User: I have an 84-residue minibinder against the YokE-like PH domain-containing protein from Candidatus Bathyarchaeota archaeon.
Target sequence: MPVLRREDFQKIYLTAKKTHLSINFFFKNLRYILCINGMVCAKNKNFEIVPWQKAFGSKMPHEILTTFELEKVEVKLKGSKYEHEKEKIFNNIEEFIKWVQTLHN
Starting design: EDFFEIIFYPLFFDFYLNNPEPYEGFSDELIREILEKMEELFRPLTKNGDGFGVNFEGNSFEVSEEFKRAFFKAFFRILRKLLR

Predicted structure:
């Protein structure tokens, strides 16, 4: 399991803001979703925002991604003219991170 | 659960995630200590959000400039105290 550092999550966060991405991180044994949509937030499986402390305790976003086994990552482009490419799905964090890095170009 | 808890943690993370350079080299433990002390400071302000200027709609938050300024001041005051 790769250890995700705070700096690694910061790059994902800032890239998502620059490229107008909405990102949902789903976990295999956790009933909560880590979301980036302008800001980070916690959601339940019905996509309702819930208190962060209830969902993740006092964990920071990078700690959540290190602590819990990722099920998938869903990515949507916010306010895009490209409606036919609304969603990408990644089954592991390494593929997601590599894809995010290509968005700099 | 508490309205403040829904907004405070996301807002705190947004604050430092948008400004990586000043916090480069800070340990996760230091960031967590700042978070805990800021929560103690701001938690009594959970009543209806008056004085916060926080608006919640869908997946986004809108906070007043007054609240941002208070948040900024509190962050660096706490940081300065912890680095003594």
């Amino acid at each position: 399991m790769p250890v995700l550092r705070r700096e690694d999550f910061q790059k994902i966060y800032l890239t998502a803001k620059k490229t107008h991405l909405s990102i949902n991180f789903f976990f295999k044994n956790l009933r909560y979703i880590l979301c980036i949509n302008g800001m980070v937030c916690a959601k339940n499986k019905n996509f309702e925002i819930v208190p962060w402390q209830k969902a993740f305790g006092s964990k920071m976003p990078h700690e959540i991604l290190t602590t819990f086994e990722l099920e998938k990552v869903e990515v949507k482009l916010k306010g895009s003219k490209y409606e036919h490419e609304k969603e990408k799905i990644f089954n592991n964090i390494e593929e997601f991170i590599k894809w995010v890095q290509t968005l700099h170009n | 659960e508490d309205f403040f808890e829904i907004i405070f943690y996301p807002l705190f993370f947004d604050f430092y995630l948008n400004n990586p350079e000043p916090y480069e080299g800070f340990s996760d433990e230091l960031i967590r200590e700042i978070l805990e002390k800021m929560e103690e400071l701001f938690r009594p302000l959970t009543k209806n959000g008056d004085g916060f200027g926080v608006n919640f709609e869908g997946n986004s938050f809108e906070v007043s400039e007054e609240f941002k300024r208070a948040f900024f001041k509190a962050f660096f005051r706490i940081l300065r105290k912890l680095l003594r």
How does the design sit?

Model: Mostly through helix 1, whose F13 lies against the target's V40, W52, M60 and P61. Nearby, Y9 meets the target's W52 and S58, L17 meets its F9, Q10 and Y13, and D14 forms a salt bridge with its K17. From helix 2, D28 pairs with the target's R6 and R32 with its E63. All of this is computed: the structures are models, and each mutant is judged by a prediction of the interface, not by a binding measurement.

User: Take L11E+F13I+N18P+R32F first.

Model: This mutant scores far below the baseline, and the model no longer places the binder reliably. L11 touched the target's M39, F13 filled the V40/W52 patch, N18 hydrogen-bonded to K17 and R32 paired with E63. A likely contributor is F13I, which gives up an aromatic ring in a greasy patch, but the four mutations aren't separated.

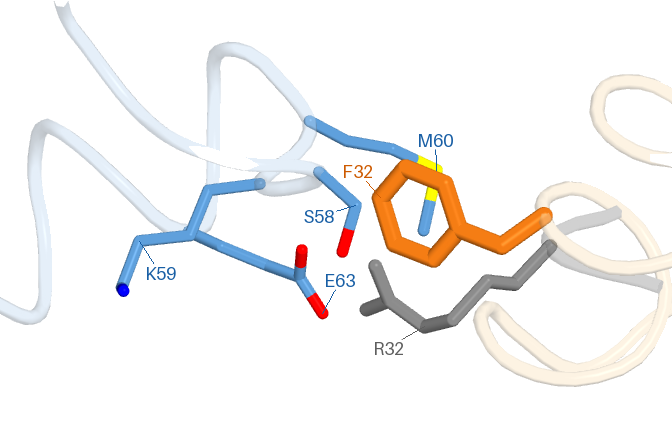
Close-up of R32F, old side chain gray and new one orange, with target residues S58, K59, M60 and E63 in blue. These views use one predicted model apiece and draw its polar contacts as dashes; a bond that most other predictions lack is treated as absent in the text.

User: What about F13Y+Y23R+R32A+F56Q on the same baseline?

Model: The predicted effect is strongly negative, again without a trustworthy pose. F13Y keeps the ring but adds a polar hydroxyl where F13 faced the target's V40, W52, M60 and P61, which may suit that patch poorly. R32A also removes the partner of the target's E63. Y23 bonded to R6 through its backbone, while F56 had no steady contact.

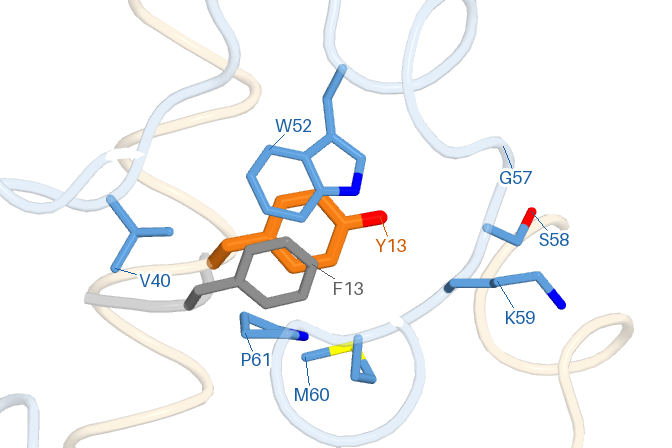
Close-up of F13Y with target residues V40, W52, G57, S58, K59, M60 and P61.

User: And E1D+I6V+Y9N?

Model: It scores level with the baseline, so the starting design stays. V6 still rests on the target's P51, and N9 keeps W52 but loses S58. D1, like E1, makes no steady contact. The small change at position 6 probably costs little because valine is still greasy.

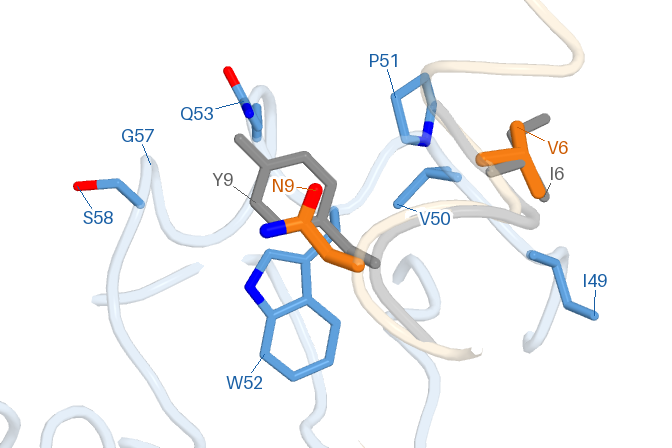
Close-up of Y9N and I6V with target residues I49, V50, P51, W52, Q53, G57 and S58.

User: Next, P10Q+L17F.

Model: This one scores above the baseline and replaces it. Q10 trades the target's V40 for M39 and C41. F17 keeps L17's neighbors F9, Q10 and Y13 and adds R6, M60 and P61, plus a backbone hydrogen bond to the target's Q10. The larger aromatic side chain plausibly covers more of this surface, though P10Q came with it.

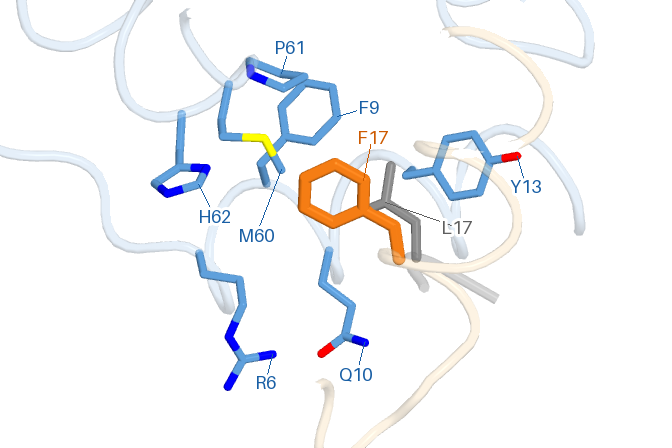
Close-up of L17F with target residues R6, F9, Q10, Y13, M60, P61 and H62.

User: On that new baseline, D2E+E5Q+I31V?

Model: Predicted affinity decreases sharply. Q5 holds on to the target's P51 and Q53 and to its hydrogen bonds, whereas E2 has only a marginal touch on P51 and V31 loses I31's slight contact with M60. Valine's smaller size may matter, but these modest losses don't explain so large a drop.

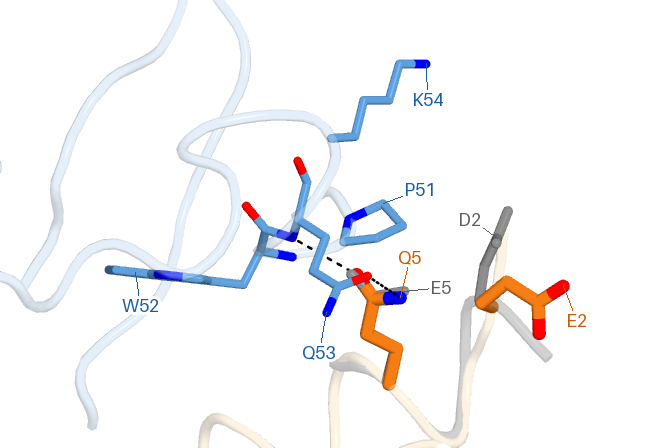
Close-up of E5Q and D2E with target residues P51, W52, Q53 and K54.

User: D2Q+I6Y+Y16E+E24P?

Model: The calculation strongly disfavors it and finds no dependable pose. Before, D2 met the target's P51, I6 nestled against I49, V50 and P51, Y16 touched R6 and M60, and E24 only grazed R6. One possible reason is that tyrosine is bulkier and more polar than the isoleucine it replaces at position 6.

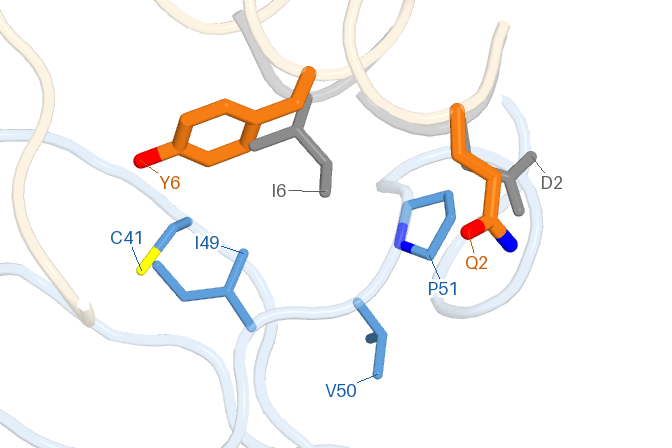
Close-up of I6Y and D2Q with target residues C41, I49, V50 and P51.

User: Now Y9V+F13Y+D14Y+R32N.

Model: Far below the baseline, with the placement lost. Y9 had been touching the target's W52 and Q53 and hydrogen-bonding to Q53, which valine's side chain cannot do. F13Y again puts a hydroxyl in the greasy patch, D14Y drops the salt bridge with K17, and R32N replaces a side chain bonded to S58. Which of these matters most is unresolved.

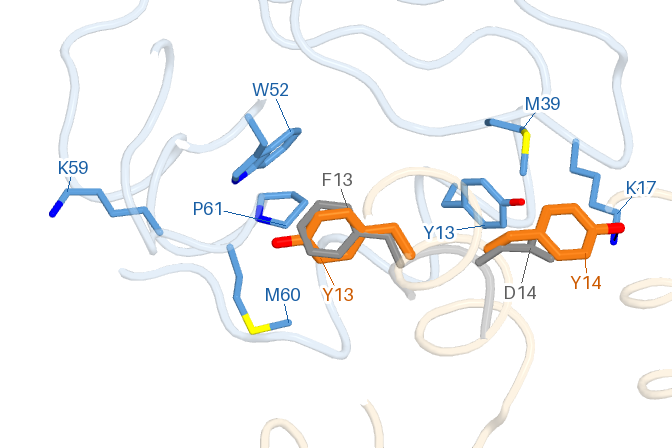
Close-up of F13Y and D14Y with target residues Y13, K17, M39, W52, K59, M60 and P61.

User: E5Q+Y16M+I31V?

Model: It scores below the baseline. Q5 now only skims the target's P51 and Q53, M16 keeps R6 but loses M60, and V31 gives up I31's faint touch on M60. F12 and F17 also let go of M60, so reduced greasy contact there is a reasonable explanation.

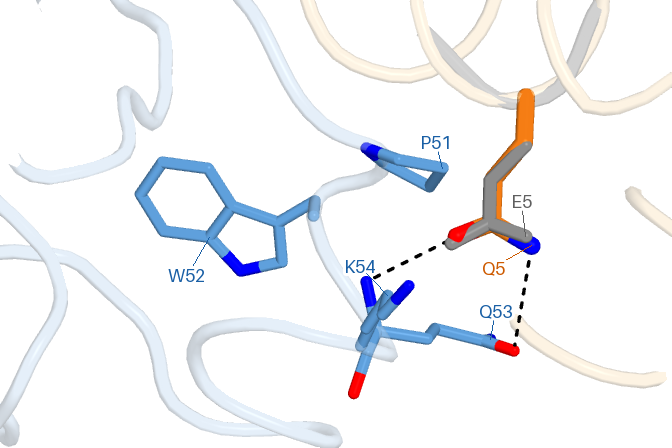
Close-up of E5Q with target residues P51, W52, Q53 and K54.

User: Y16D+N18Y+N59Y?

Model: The predicted effect is strongly negative, and no pose can be relied on. Y16 had covered the target's R6 and M60; aspartate is small and charged, so it probably makes a poor neighbor for M60. N18 and N59 had only slight contacts, N18 around Y13 and K17, N59 around K43 and I49.

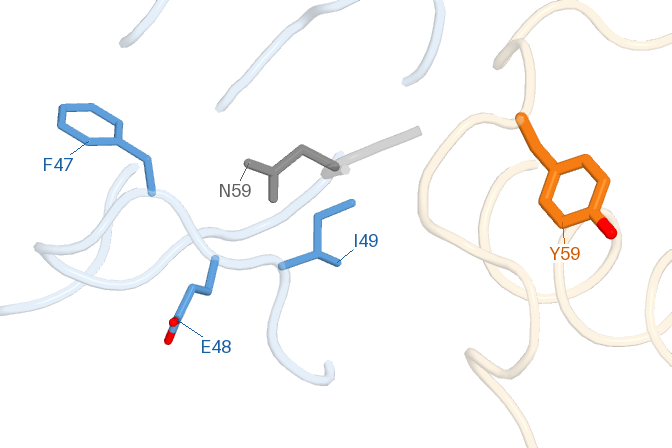
Close-up of N59Y, laid onto the earlier design's pose, with target residues F47, E48 and I49.

User: D2E+E5D+Y16F+N59D?

Model: The calculation disfavors this mutant, though less severely. E2 and F16 keep their predecessors' contacts, and D59 even gains a salt bridge with the target's K43. D5, however, loses its contact with Q53 and its hydrogen bond to the backbone of W52, perhaps because aspartate is shorter than glutamate.

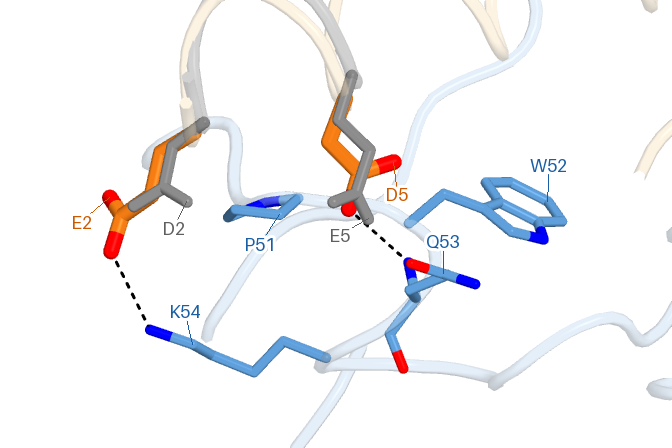
Close-up of E5D and D2E with target residues P51, W52, Q53 and K54.

User: Y9W+Y16M+R43E+N59D?

Model: This scores far below the baseline. W9 still covers the target's W52 and Q53 and reaches S58, but tyrosine's hydrogen bond to Q53 is gone. M16 has only a weak hold on R6 and Q10, D59 only grazes N37, and position 43 is clear of the target before and after. The contacts don't fully account for the size of the fall.

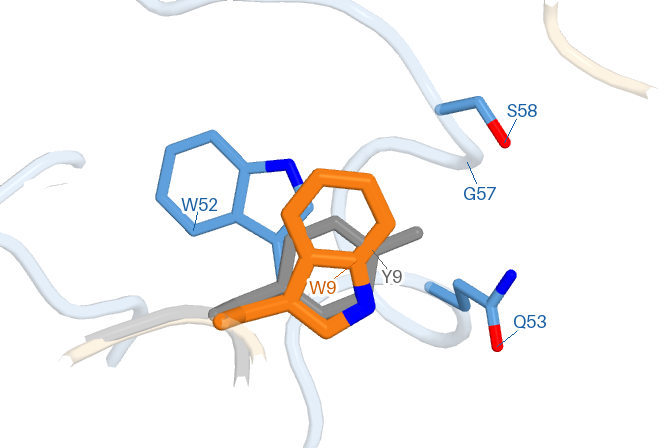
Close-up of Y9W with target residues W52, Q53, G57 and S58.

User: E5Q+D14H+Y16M+E36Y?

Model: Predicted affinity increases, and this mutant becomes the baseline. The pose shifts. Q5 has only light contact with the target's P51, W52 and Q53, H14 gives up the salt bridge with K17, and M16 keeps R6 but not M60. Y36, where glutamate had touched nothing, now contacts and hydrogen-bonds to S58. That new aromatic, polar contact may help, but the mutations aren't separated.

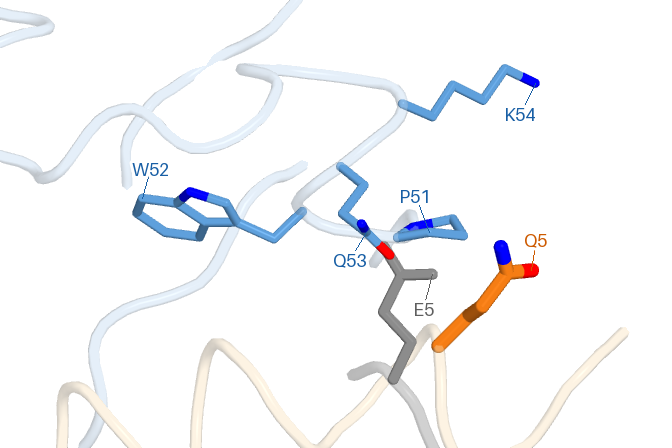
Close-up of E5Q with target residues P51, W52, Q53 and K54.

User: From there, F13K+D28E+N59D+S60F?

Model: Far below the baseline, and the pose falls apart. F13 was against the target's W52 and M60, where lysine's charge is likely unwelcome. D28E keeps the charge that paired with R6 but lengthens the side chain. N59 had touched N37, and S60 had no steady contact.

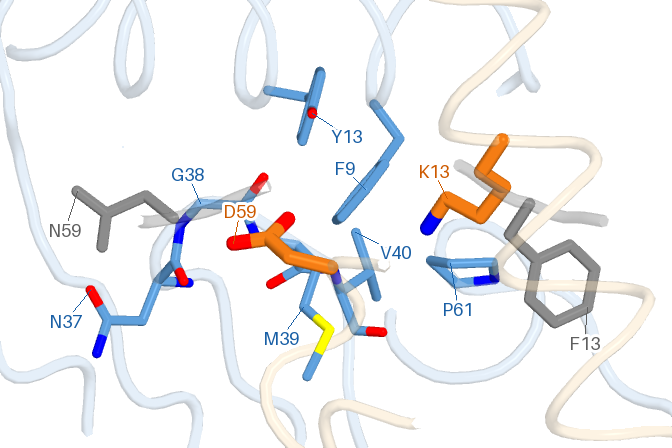
Close-up of N59D and F13K, laid onto the earlier design's pose, with target residues F9, Y13, N37, G38, M39, V40 and P61.

User: Q10E+M16S+N18Y+S27W?

Model: The calculation strongly disfavors it, with no credible placement. Q10 had touched the target's C41 and W52, M16 its R6, and S27 only the edge of R6. N18 hydrogen-bonded to Y13 and K17, and tyrosine, bulkier and without the amide, may not replace it there.

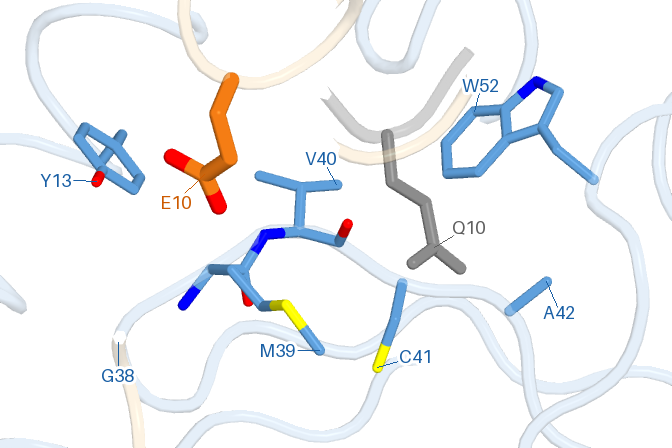
Close-up of Q10E, laid onto the earlier design's pose, with target residues Y13, G38, M39, V40, C41, A42 and W52.

User: Y9V+M16I+S27E+D28K?

Model: Another steep predicted loss without a usable pose. D28 had formed a salt bridge with the target's R6 and a hydrogen bond to H62; lysine would set positive charge against positive, the likeliest problem. Y9V also removes the ring beside W52 and Q53, while M16 and S27 had both been near R6.

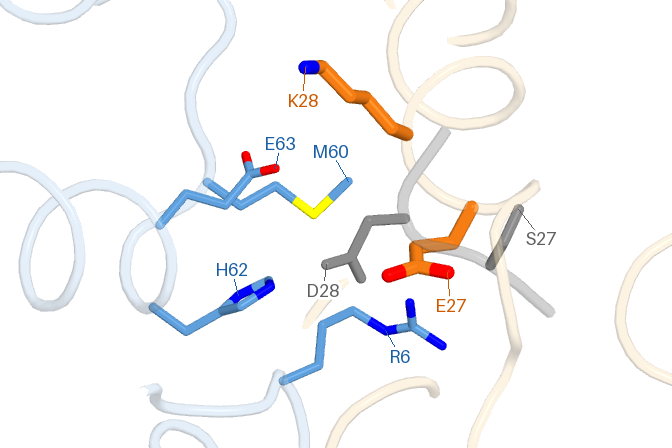
Close-up of D28K and S27E, laid onto the earlier design's pose, with target residues R6, M60, H62 and E63.

User: Y23F+F26K+R32T?

Model: It scores above the baseline and takes its place. F23 and K26 keep their hydrogen bonds to the target's R6, presumably because these come from the binder's backbone rather than the side chains that changed. T32 loses the salt bridge with E63 and only brushes S58 and M60. Elsewhere, E1 gains a salt bridge with K54, and E1 and D2 both meet P51. What drives the gain isn't clear.

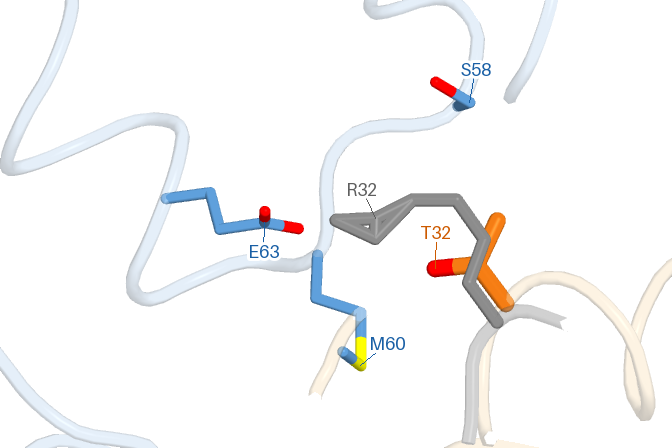
Close-up of R32T with target residues S58, M60 and E63.

User: And I31V+T32R+E33N on that?

Model: Below the baseline, which stands. R32 recovers its salt bridge with the target's E63 and a hydrogen bond to the backbone of S58, yet E1 and D2 lose P51 and E1 loses K54. V31 has a weaker hold on R6 and M60 than I31, perhaps because it is smaller. Position 33 makes no steady contact either way.

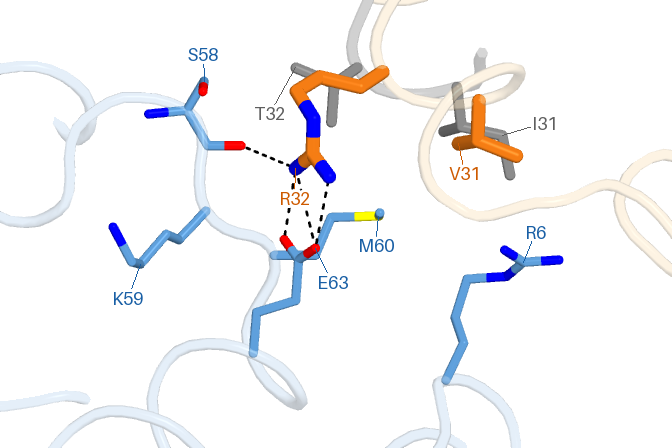
Close-up of T32R and I31V with target residues R6, S58, K59, M60 and E63.

User: So where does that leave the design?

Model: The best is the Y23F+F26K+R32T mutant, built on the two earlier gains, and it scores far above the starting design.
Final design: EDFFQIIFYQLFFHFMFNNPEPFEGKSDELITEILYKMEELFRPLTKNGDGFGVNFEGNSFEVSEEFKRAFFKAFFRILRKLLR

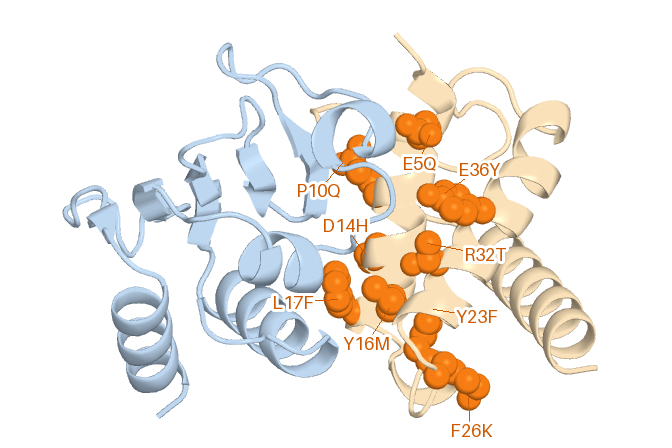
The whole final complex, target pale blue and binder pale orange, with side chains that differ from the start as orange spheres.

User: What does this target want from a binder?

Model: The predictions favor a greasy, aromatic core on helix 1. Position 13 wants phenylalanine against the target's V40, W52 and P61: isoleucine, tyrosine and lysine all appear only in mutants that fall far behind. Phenylalanine at 17 is favored beside F9, Y13 and P61, though it arrived with P10Q. Tyrosine at 9 suits W52 and Q53; asparagine was neutral in an early mutant, while valine and tryptophan appear only in losing ones.

Helix 2 should keep aspartate at 28 for the target's R6 and H62, and isoleucine at 31, since valine there accompanies a loss every time. Tyrosine at 36 offers S58 a partner. Asparagine at 18 serves Y13 and K17 better than proline or tyrosine appears to.

Other positions are more forgiving. Position 16 accepts tyrosine or methionine, and 5 accepts glutamate or glutamine, depending on the accompanying mutations. At 32, threonine can replace arginine despite losing the salt bridge with E63, and 23 and 26 can change side chains while their backbones still hold R6.

What to avoid is charge or added polarity in the patch around V40 and W52, and positive charge facing R6. Because most mutations were tried in groups, these are leanings, not proofs, and whether any of these designs binds is unknown.